Mutating a minibinder against a DUF4468 protein

The surface this binder covers is a patch of strands and loops on a DUF4468 domain-containing protein from Flavobacteriaceae. It offers a phenylalanine and two tyrosines, with charged side chains alongside. All structures here are computed, and every verdict on binding is a prediction from a modeled interface, not a measurement.

Target sequence: MKKIFRTFILTILLFSQVGISQENENWIKGTIFTKTDTISGFIKSNSISNEGIKFKKDLDSSMEFLTPDLIDRFDINDNIYEKVFIKSFGNYGEYKFGKLMLSGMFNLFLTSVKNYSAAQTSIKEIYILNFNDKTIKLSLNAFSKLKDKKKIAKELEGYDELKNIILKKDFDFNVFFDEIQNLNSDKKNGT

Starting binder, 65 residues: SLTPLEQAKQAIRDAGDDPEKLFKLSFAQAKILDNKKNLTDDEKAAFKVFAEILQLLKEAYEASQ

The two are predicted to dock like this:
Amino acid sequence: MKKIFRTFILTILLFSQVGISQENENWIKGTIFTKTDTISGFIKSNSISNEGIKFKKDLDSSMEFLTPDLIDRFDINDNIYEKVFIKSFGNYGEYKFGKLMLSGMFNLFLTSVKNYSAAQTSIKEIYILNFNDKTIKLSLNAFSKLKDKKKIAKELEGYDELKNIILKKDFDFNVFFDEIQNLNSDKKNGT
Amino acid sequence: SLTPLEQAKQAIRDAGDDPEKLFKLSFAQAKILDNKKNLTDDEKAAFKVFAEILQLLKEAYEASQ
């Protein structure tokens, strides 16, 4: 019994030292938000993904894995991550966490989606634009078809500068990003 | 009990003629299988079936727009 007990303790200490070192180094103060509650705690910085986070209320607490089904938002390192709806087919979609890149009249989020393929599954970064109760998936690049650009431009009725930027043959996302930032800063955004 | 491939075929039958339901079921199953570490050969076959359905539905939807 004493020999087994000492072996068990030694195994726990080895396991705990690896876990403690990694967890302590990576646990950073953060805040989670539900519909009803705001909870301060600790988020494991290397666990941040669009699928969820590892969270502890106190460093001595049990770890919880928090998904968009469980929380609406988390804040860490002066960054805001909110659940965003990503349409994939018709009205079907899923909630994922997105990083808030620009905020104001227009909220711009960076997130990612997986494309499942029999040959190779790939990951694609996308932007989600929220404004006026609309959600727009921005999957545009320099090679996007005009019909896809026109669909997005139609959702931007009343914002001719943004529409013009999207409809340019050589669409430049950085120019679009800068115009969103300008509109969020402008005192005339609501007109 | 059903193998993963037989479960994939059953999910397709359960969706019937509703392409959005078929997409939802296929996407959920593909996600589960993609997150699993050590897939059996049967699970790999099921994943390929679901992934192909997702691609075909996306192509058909885009062509109809």

The binder's second and third helices lie across target F89, Y92 and Y116. Mutations always refer to the binder, and each candidate is built on and compared with the template, the best design so far.

1. Binder K31 forms salt bridges with target E51 and E94, while K48, A51 and Y61 rest against target A118, S117 and F89. If I introduce K31H+K48T+A51P+Y61F, does predicted binding go down? Result: Yes, it drops sharply. The model cannot place this binder reliably. Histidine probably weakens the salt bridges, and a mid-helix proline may distort helix 3.

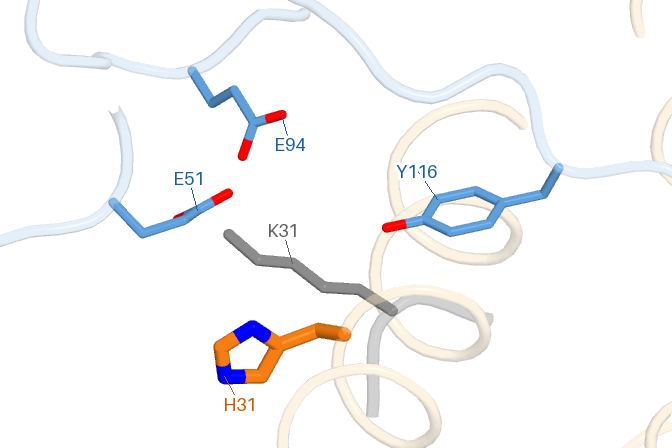
K31H overlaid on the template's pose near target E51, E94 and Y116, with the old side chain gray, the new one orange and target residues blue. Here and below, any dashes link polar atoms that lie close in one sampled model; only those that persist from model to model count as bonds in the text.

2. Binder K24 and F27 lean on target Y92, F27 and A30 on target Y116, and L57 on target F89. What's the predicted binding outcome of K24I+F27V+A30T+L57R? Result: A large reduction. No dependable complex emerges. Packing changes at all three aromatic rings, and the new β-branched residues may also weaken helix 2.

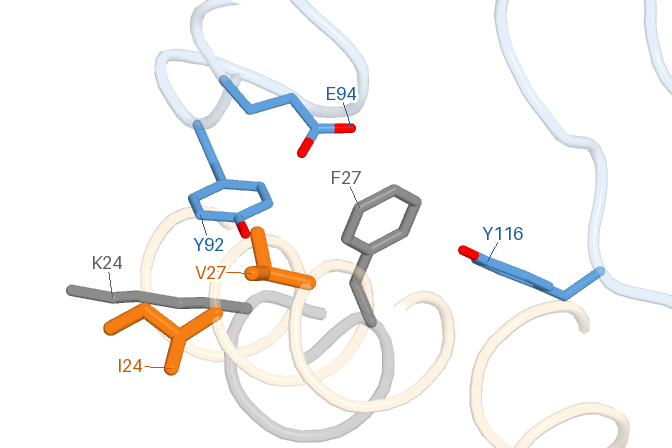
F27V and K24I overlaid on the template's pose near target Y92, E94 and Y116.

3. Binder E20 hydrogen-bonds to the backbone of target N91, A51 sits against target S117, and Q65 grazes target K147 and K151. Would E20R+A51Y+Q65D help or hurt the modeled interaction? Result: Hurt, badly. The binder's position becomes uncertain. One plausible cause is that tyrosine needs far more room than alanine occupies beside the target loop.

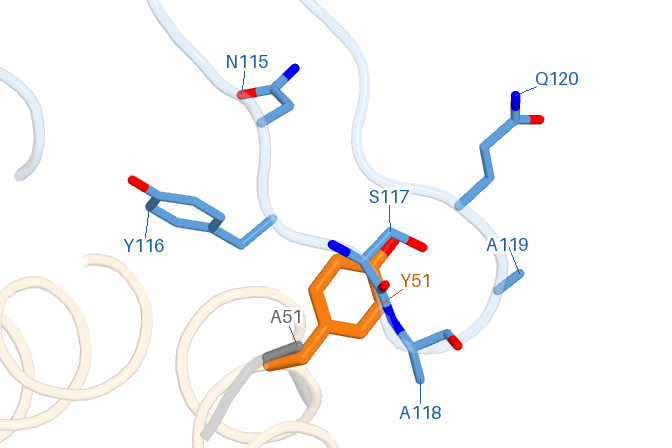
A51Y overlaid on the template's pose near target Y116, S117 and A118.

4. Binder E20, K24 and Y61 line the target stretch from F89 to Y92, and E62 makes a backbone hydrogen bond with target K147. Does E20F+K24Y+Y61Q+E62Y make this a better binder in the prediction? Result: No, a much worse one. No trustworthy arrangement is found. Phenylalanine cannot replace glutamate's hydrogen bond, and the new rings may crowd this stretch.

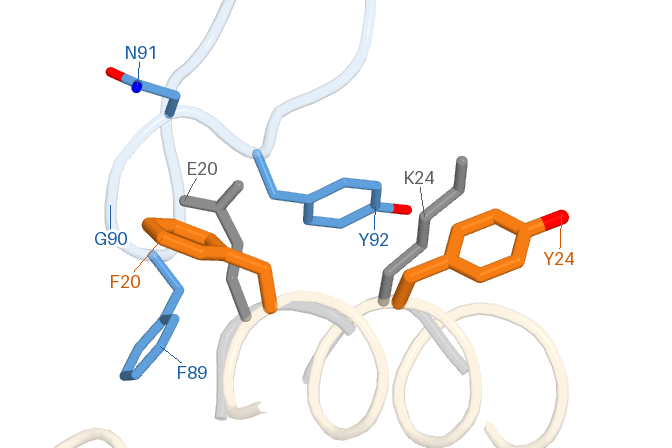
E20F and K24Y overlaid on the template's pose near target F89, N91 and Y92.

5. Binder F23 nestles against target S88, F89 and Y92, while E20 and E62 hydrogen-bond with target N91 and K147. Determine whether predicted binding rises after E20K+F23I+E62S. Result: No, it stays about flat, and the template is unchanged. K20 and S62 make little contact, but I23 still covers target F89 and Y92. Binder F27 now reaches target S88 and F89, and N35 bonds to target K114, perhaps offsetting the losses.

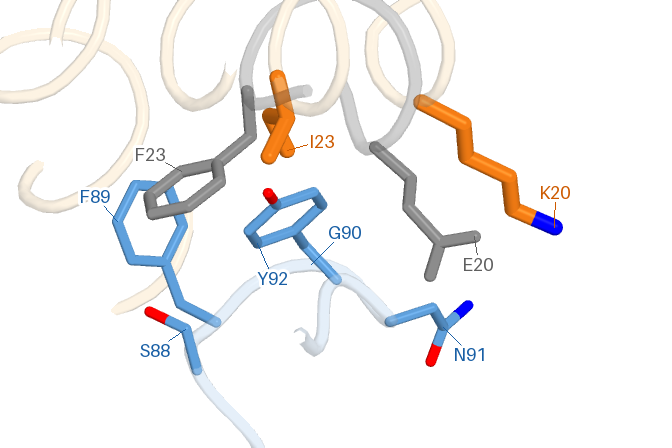
F23I and E20K beside target S88, F89, N91 and Y92.

6. Binder A28, in helix 2, has no lasting contact with the target. If I introduce A28E, does predicted binding go down? Result: No, it goes up, and this becomes the template. E28 only brushes target Y92, but binder E20 gains a hydrogen bond to that residue's backbone. The gain belongs to this one mutation, which may act indirectly by adjusting how the helix sits.

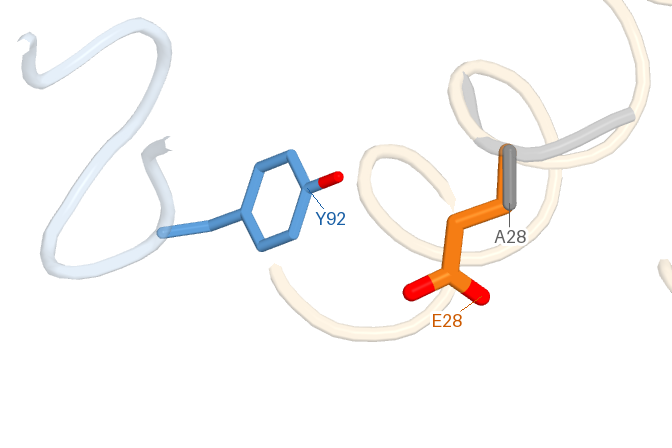
A28E beside target Y92.

7. Binder E20 now bonds to the backbone of target N91 and Y92, K24 lies along Y92, and K31 pairs with target E51 and E94. What's the predicted binding outcome of E20Y+K24Q+K31H? Result: A steep reduction. The model settles on no clear placement. Disturbing the backbone bonds and the salt bridges together probably loosens both ends of helix 2.

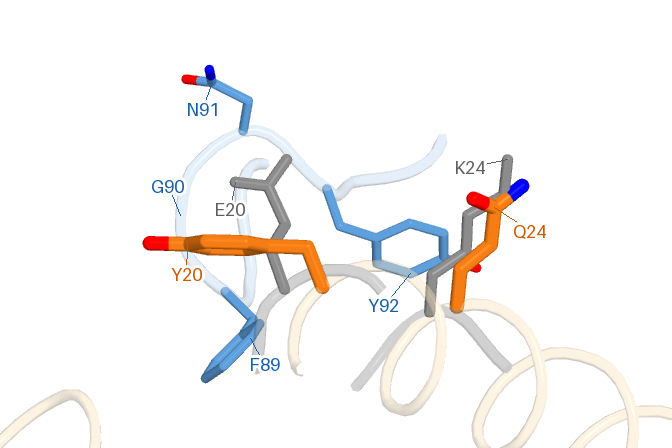
E20Y and K24Q near target F89, N91 and Y92.

8. Binder F27 contacts target Y92, E94 and Y116, K48 contacts target A118, and D41 has no steady partner. Would F27H+D41P+K48A help or hurt the modeled interaction? Result: Help, so all three enter the template. H27 stays against both tyrosines and hydrogen-bonds to Y92. A48 scarcely reaches the target, binder F47 gains target S117 and A118, and E20 loses its Y92 bond. A ring that also hydrogen-bonds plausibly suits this spot, and proline often suits a helix's first turn, but the credit cannot be divided.

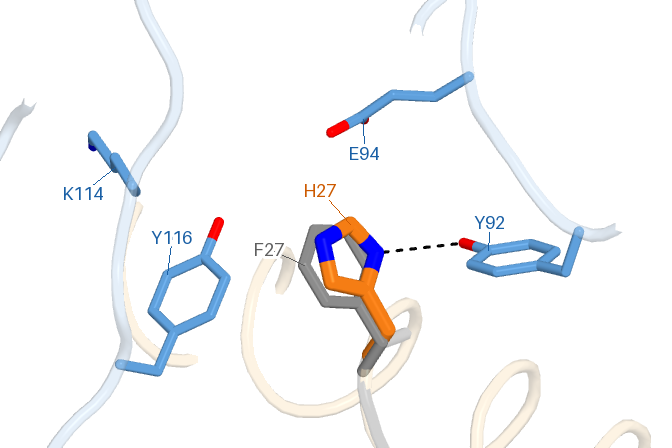
F27H among target Y92, E94, K114 and Y116.

9. Binder E20 bonds to the backbone of target N91, E28 skims target Y92, and L57 rests on target F89. Does E20F+E28G+L57K make this a better binder in the prediction? Result: No, a far worse one. F20 and K57 both touch target F89, but the backbone bond disappears, and binder P19 and F23 lose contacts. Glycine also removes the helpful E28 and may destabilize the helix.

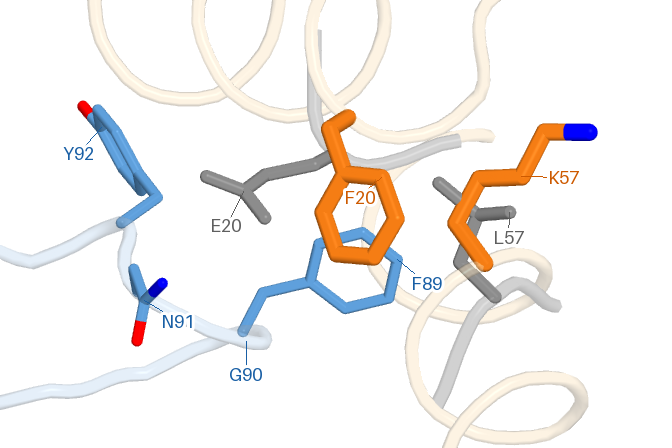
E20F and L57K beside target F89, N91 and Y92.

10. Binder K24 and H27 engage target Y92, K31 pairs with target E51 and E94, and D34 with target K114. Determine whether predicted binding rises after K24R+H27F+K31D+D34G. Result: No, it falls a long way. The docking is unreliable. Aspartate at 31 would face acidic partners and glycine cannot form a salt bridge, so lost charge matching is a likely cause.

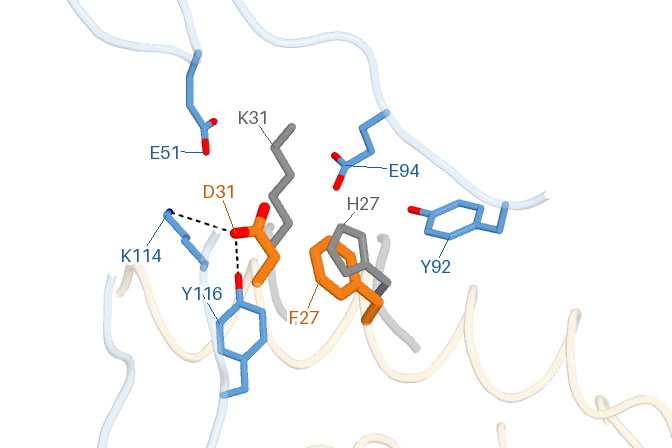
H27F and K31D overlaid on the template's pose near target E51, Y92, E94 and Y116.

11. Binder Y61 lies against target F89. If I introduce Y61K, does predicted binding go down? Result: No, it holds steady, and the template keeps its tyrosine. K61 also lies against F89, although binder E20 loses touch with that ring. Lysine's long hydrocarbon stem apparently substitutes well enough for an aromatic side chain.

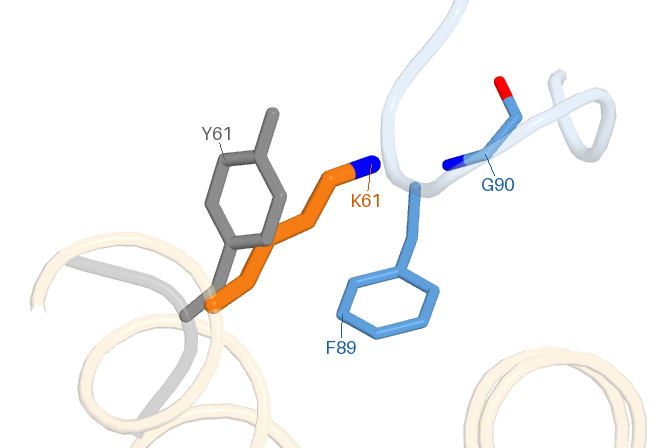
Y61K beside target F89 and G90.

12. Binder Y61 meets target F89, E62 grazes target K147, and E52 and I53 have no steady partners. What's the predicted binding outcome of E52D+I53T+Y61K+E62K? Result: An improvement, and all four are carried forward. K61 keeps F89, D52 brushes target A118, and T53 and K62 make no lasting contact. Binder E20 regains its backbone bond to target Y92, and K31 returns to target Y116. Since Y61K alone is neutral, the other mutations probably contribute, perhaps by shifting the helices.

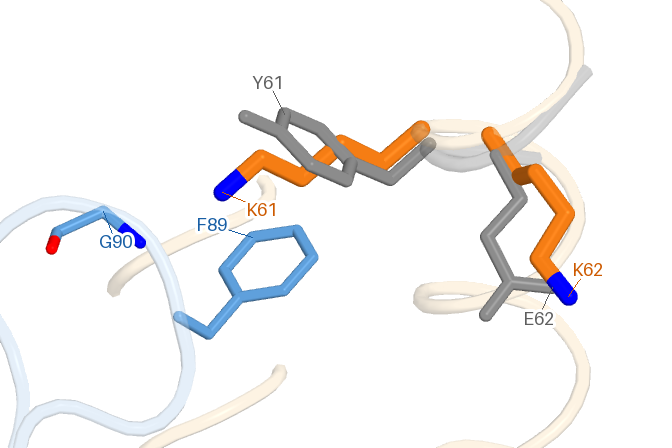
Y61K and E62K near target F89 and G90.

13. Binder K24 lies along target Y92, whereas I12 and K36 make no steady contact. Would I12V+K24R+K36R help or hurt the modeled interaction? Result: Hurt, severely. The model loses confidence in the complex. The contacts do not explain so large an effect from such conservative swaps, though arginine may fit poorly at 24 or valine may loosen the fold.

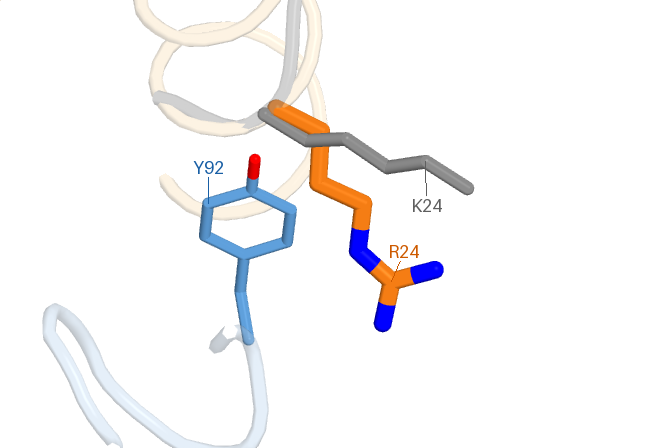
K24R overlaid on the template's pose near target Y92.

14. Binder A30 sits against target Y116, K58 hydrogen-bonds to target N115, and K61 touches target F89. Does A30W+K58W+K61F make this a better binder in the prediction? Result: No, a much worse one. No convincing binding mode remains. Tryptophan is probably too large for alanine's place, and the lysine bond to N115 is sacrificed too.

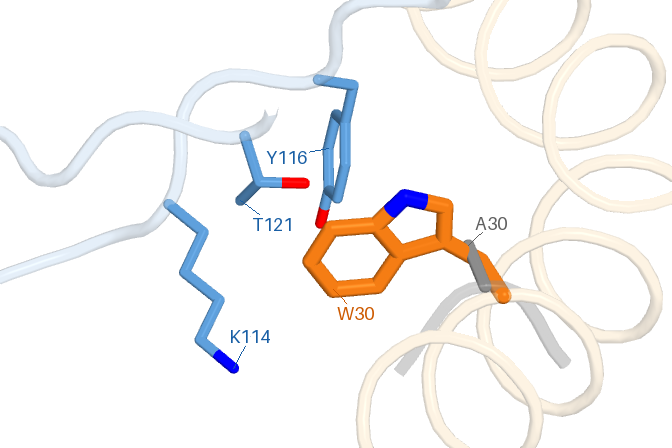
A30W near target K114, Y116 and T121.

15. Binder E20 holds the backbone of target N91 and Y92, K31 and D34 form their salt bridges, and F47 covers target Y116 and S117. Determine whether predicted binding rises after E20I+K31R+D34N+F47N. Result: No, it falls steeply. The binder has no well-defined position. Arginine preserves the charge at 31, but the other swaps remove hydrogen-bond acceptors, a negative charge and a ring, and any of these could matter.

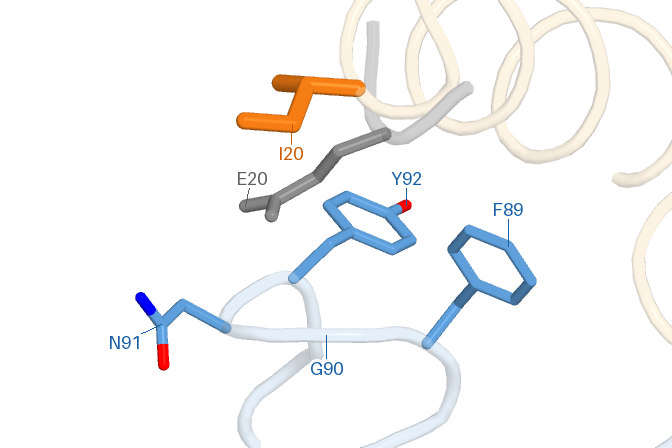
E20I overlaid on the template's pose near target F89, N91 and Y92.

16. Binder L54 rests on target Y116, while K9 and E59 have no regular target contact. If I introduce K9R+L54I+E59K, does predicted binding go down? Result: No, it goes up, and the template takes all three. I54 keeps Y116, and R9 and K59 remain unengaged. The unmutated binder Q55 now hydrogen-bonds to target N115 and the Y116 backbone. That may explain the gain, though which mutation brings it about is unknown.

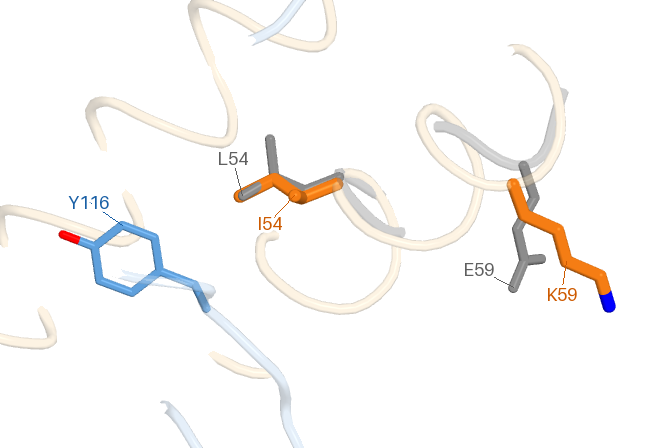
L54I and E59K, shown with target Y116.

17. Binder P19 touches target F89, E20 bonds to target N91 and Y92, K24 flanks Y92, and A48 skims target A118. What's the predicted binding outcome of P19V+E20V+K24S+A48Y? Result: A large reduction. The modeled placement is doubtful. Valine cannot make glutamate's hydrogen bonds and serine is short, so the hold around Y92 probably weakens.

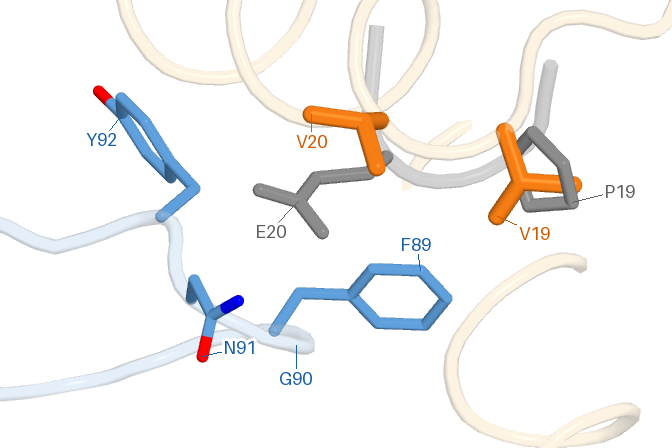
E20V and P19V overlaid on the template's pose near target F89, N91 and Y92.

18. Binder K31 pairs with target E51 and E94, F47 rests on target Y116, and L57 on target F89. Would K31E+F47L+L57A help or hurt the modeled interaction? Result: Hurt, greatly. The partners find no reliable fit. Reversing the charge likely turns attraction into repulsion, while smaller side chains offer both rings less cover.

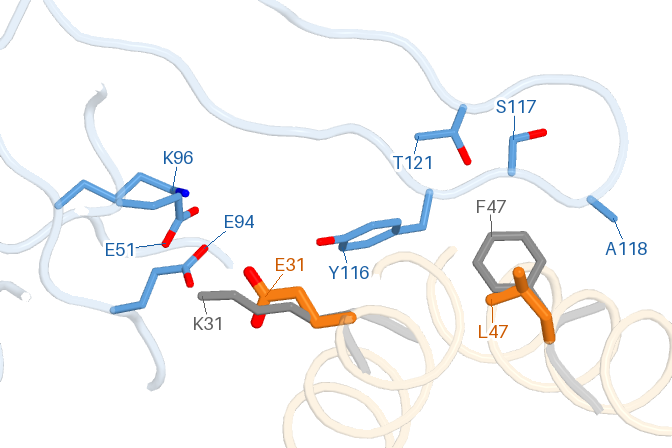
K31E and F47L overlaid on the template's pose near target E51, E94, K96 and Y116.

The best design is candidate 16, which carries K9R+F27H+A28E+D41P+K48A+E52D+I53T+L54I+E59K+Y61K+E62K. It is predicted to bind far better than the start, with a confidently modeled interface.

Final binder: SLTPLEQARQAIRDAGDDPEKLFKLSHEQAKILDNKKNLTPDEKAAFAVFADTIQLLKKAKKASQ

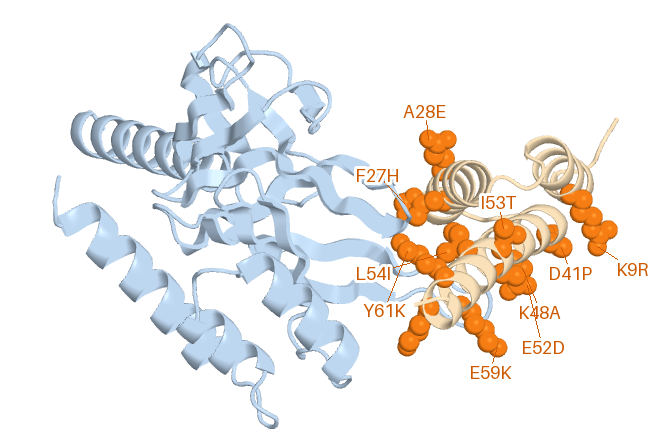
The whole final complex, with the target pale blue, the binder pale orange and side chains that differ from the start as orange spheres.

So what does this target want? The predictions favor close cover for its aromatic rings. Binder P19, F23 and L57 surround target F89, joined by tyrosine or lysine at 61. K24 and H27 flank target Y92, with E28 a helpful neighbor. Small A30 and A51 and larger hydrophobic F47 and I54 surround target Y116.

They also favor matched polar partners: a positive K31 for target E51 and E94, a negative D34 for target K114, and hydrogen bonds from H27 to target Y92 and from Q55 and K58 to target N115. Glutamate at 20 suits the target backbone at N91 and Y92, although one candidate with lysine there holds level.

The predictions argue against an acid at 31, bulk at 30 or 51, hydrophobic residues at 20, and proline in mid-helix. Every candidate that replaces K24, K31 or L57 fares far worse, but always with other mutations present, so these warnings remain inferences. The predicted gains come with changes that preserve the central contacts and add hydrogen bonds, often through residues that are not themselves mutated.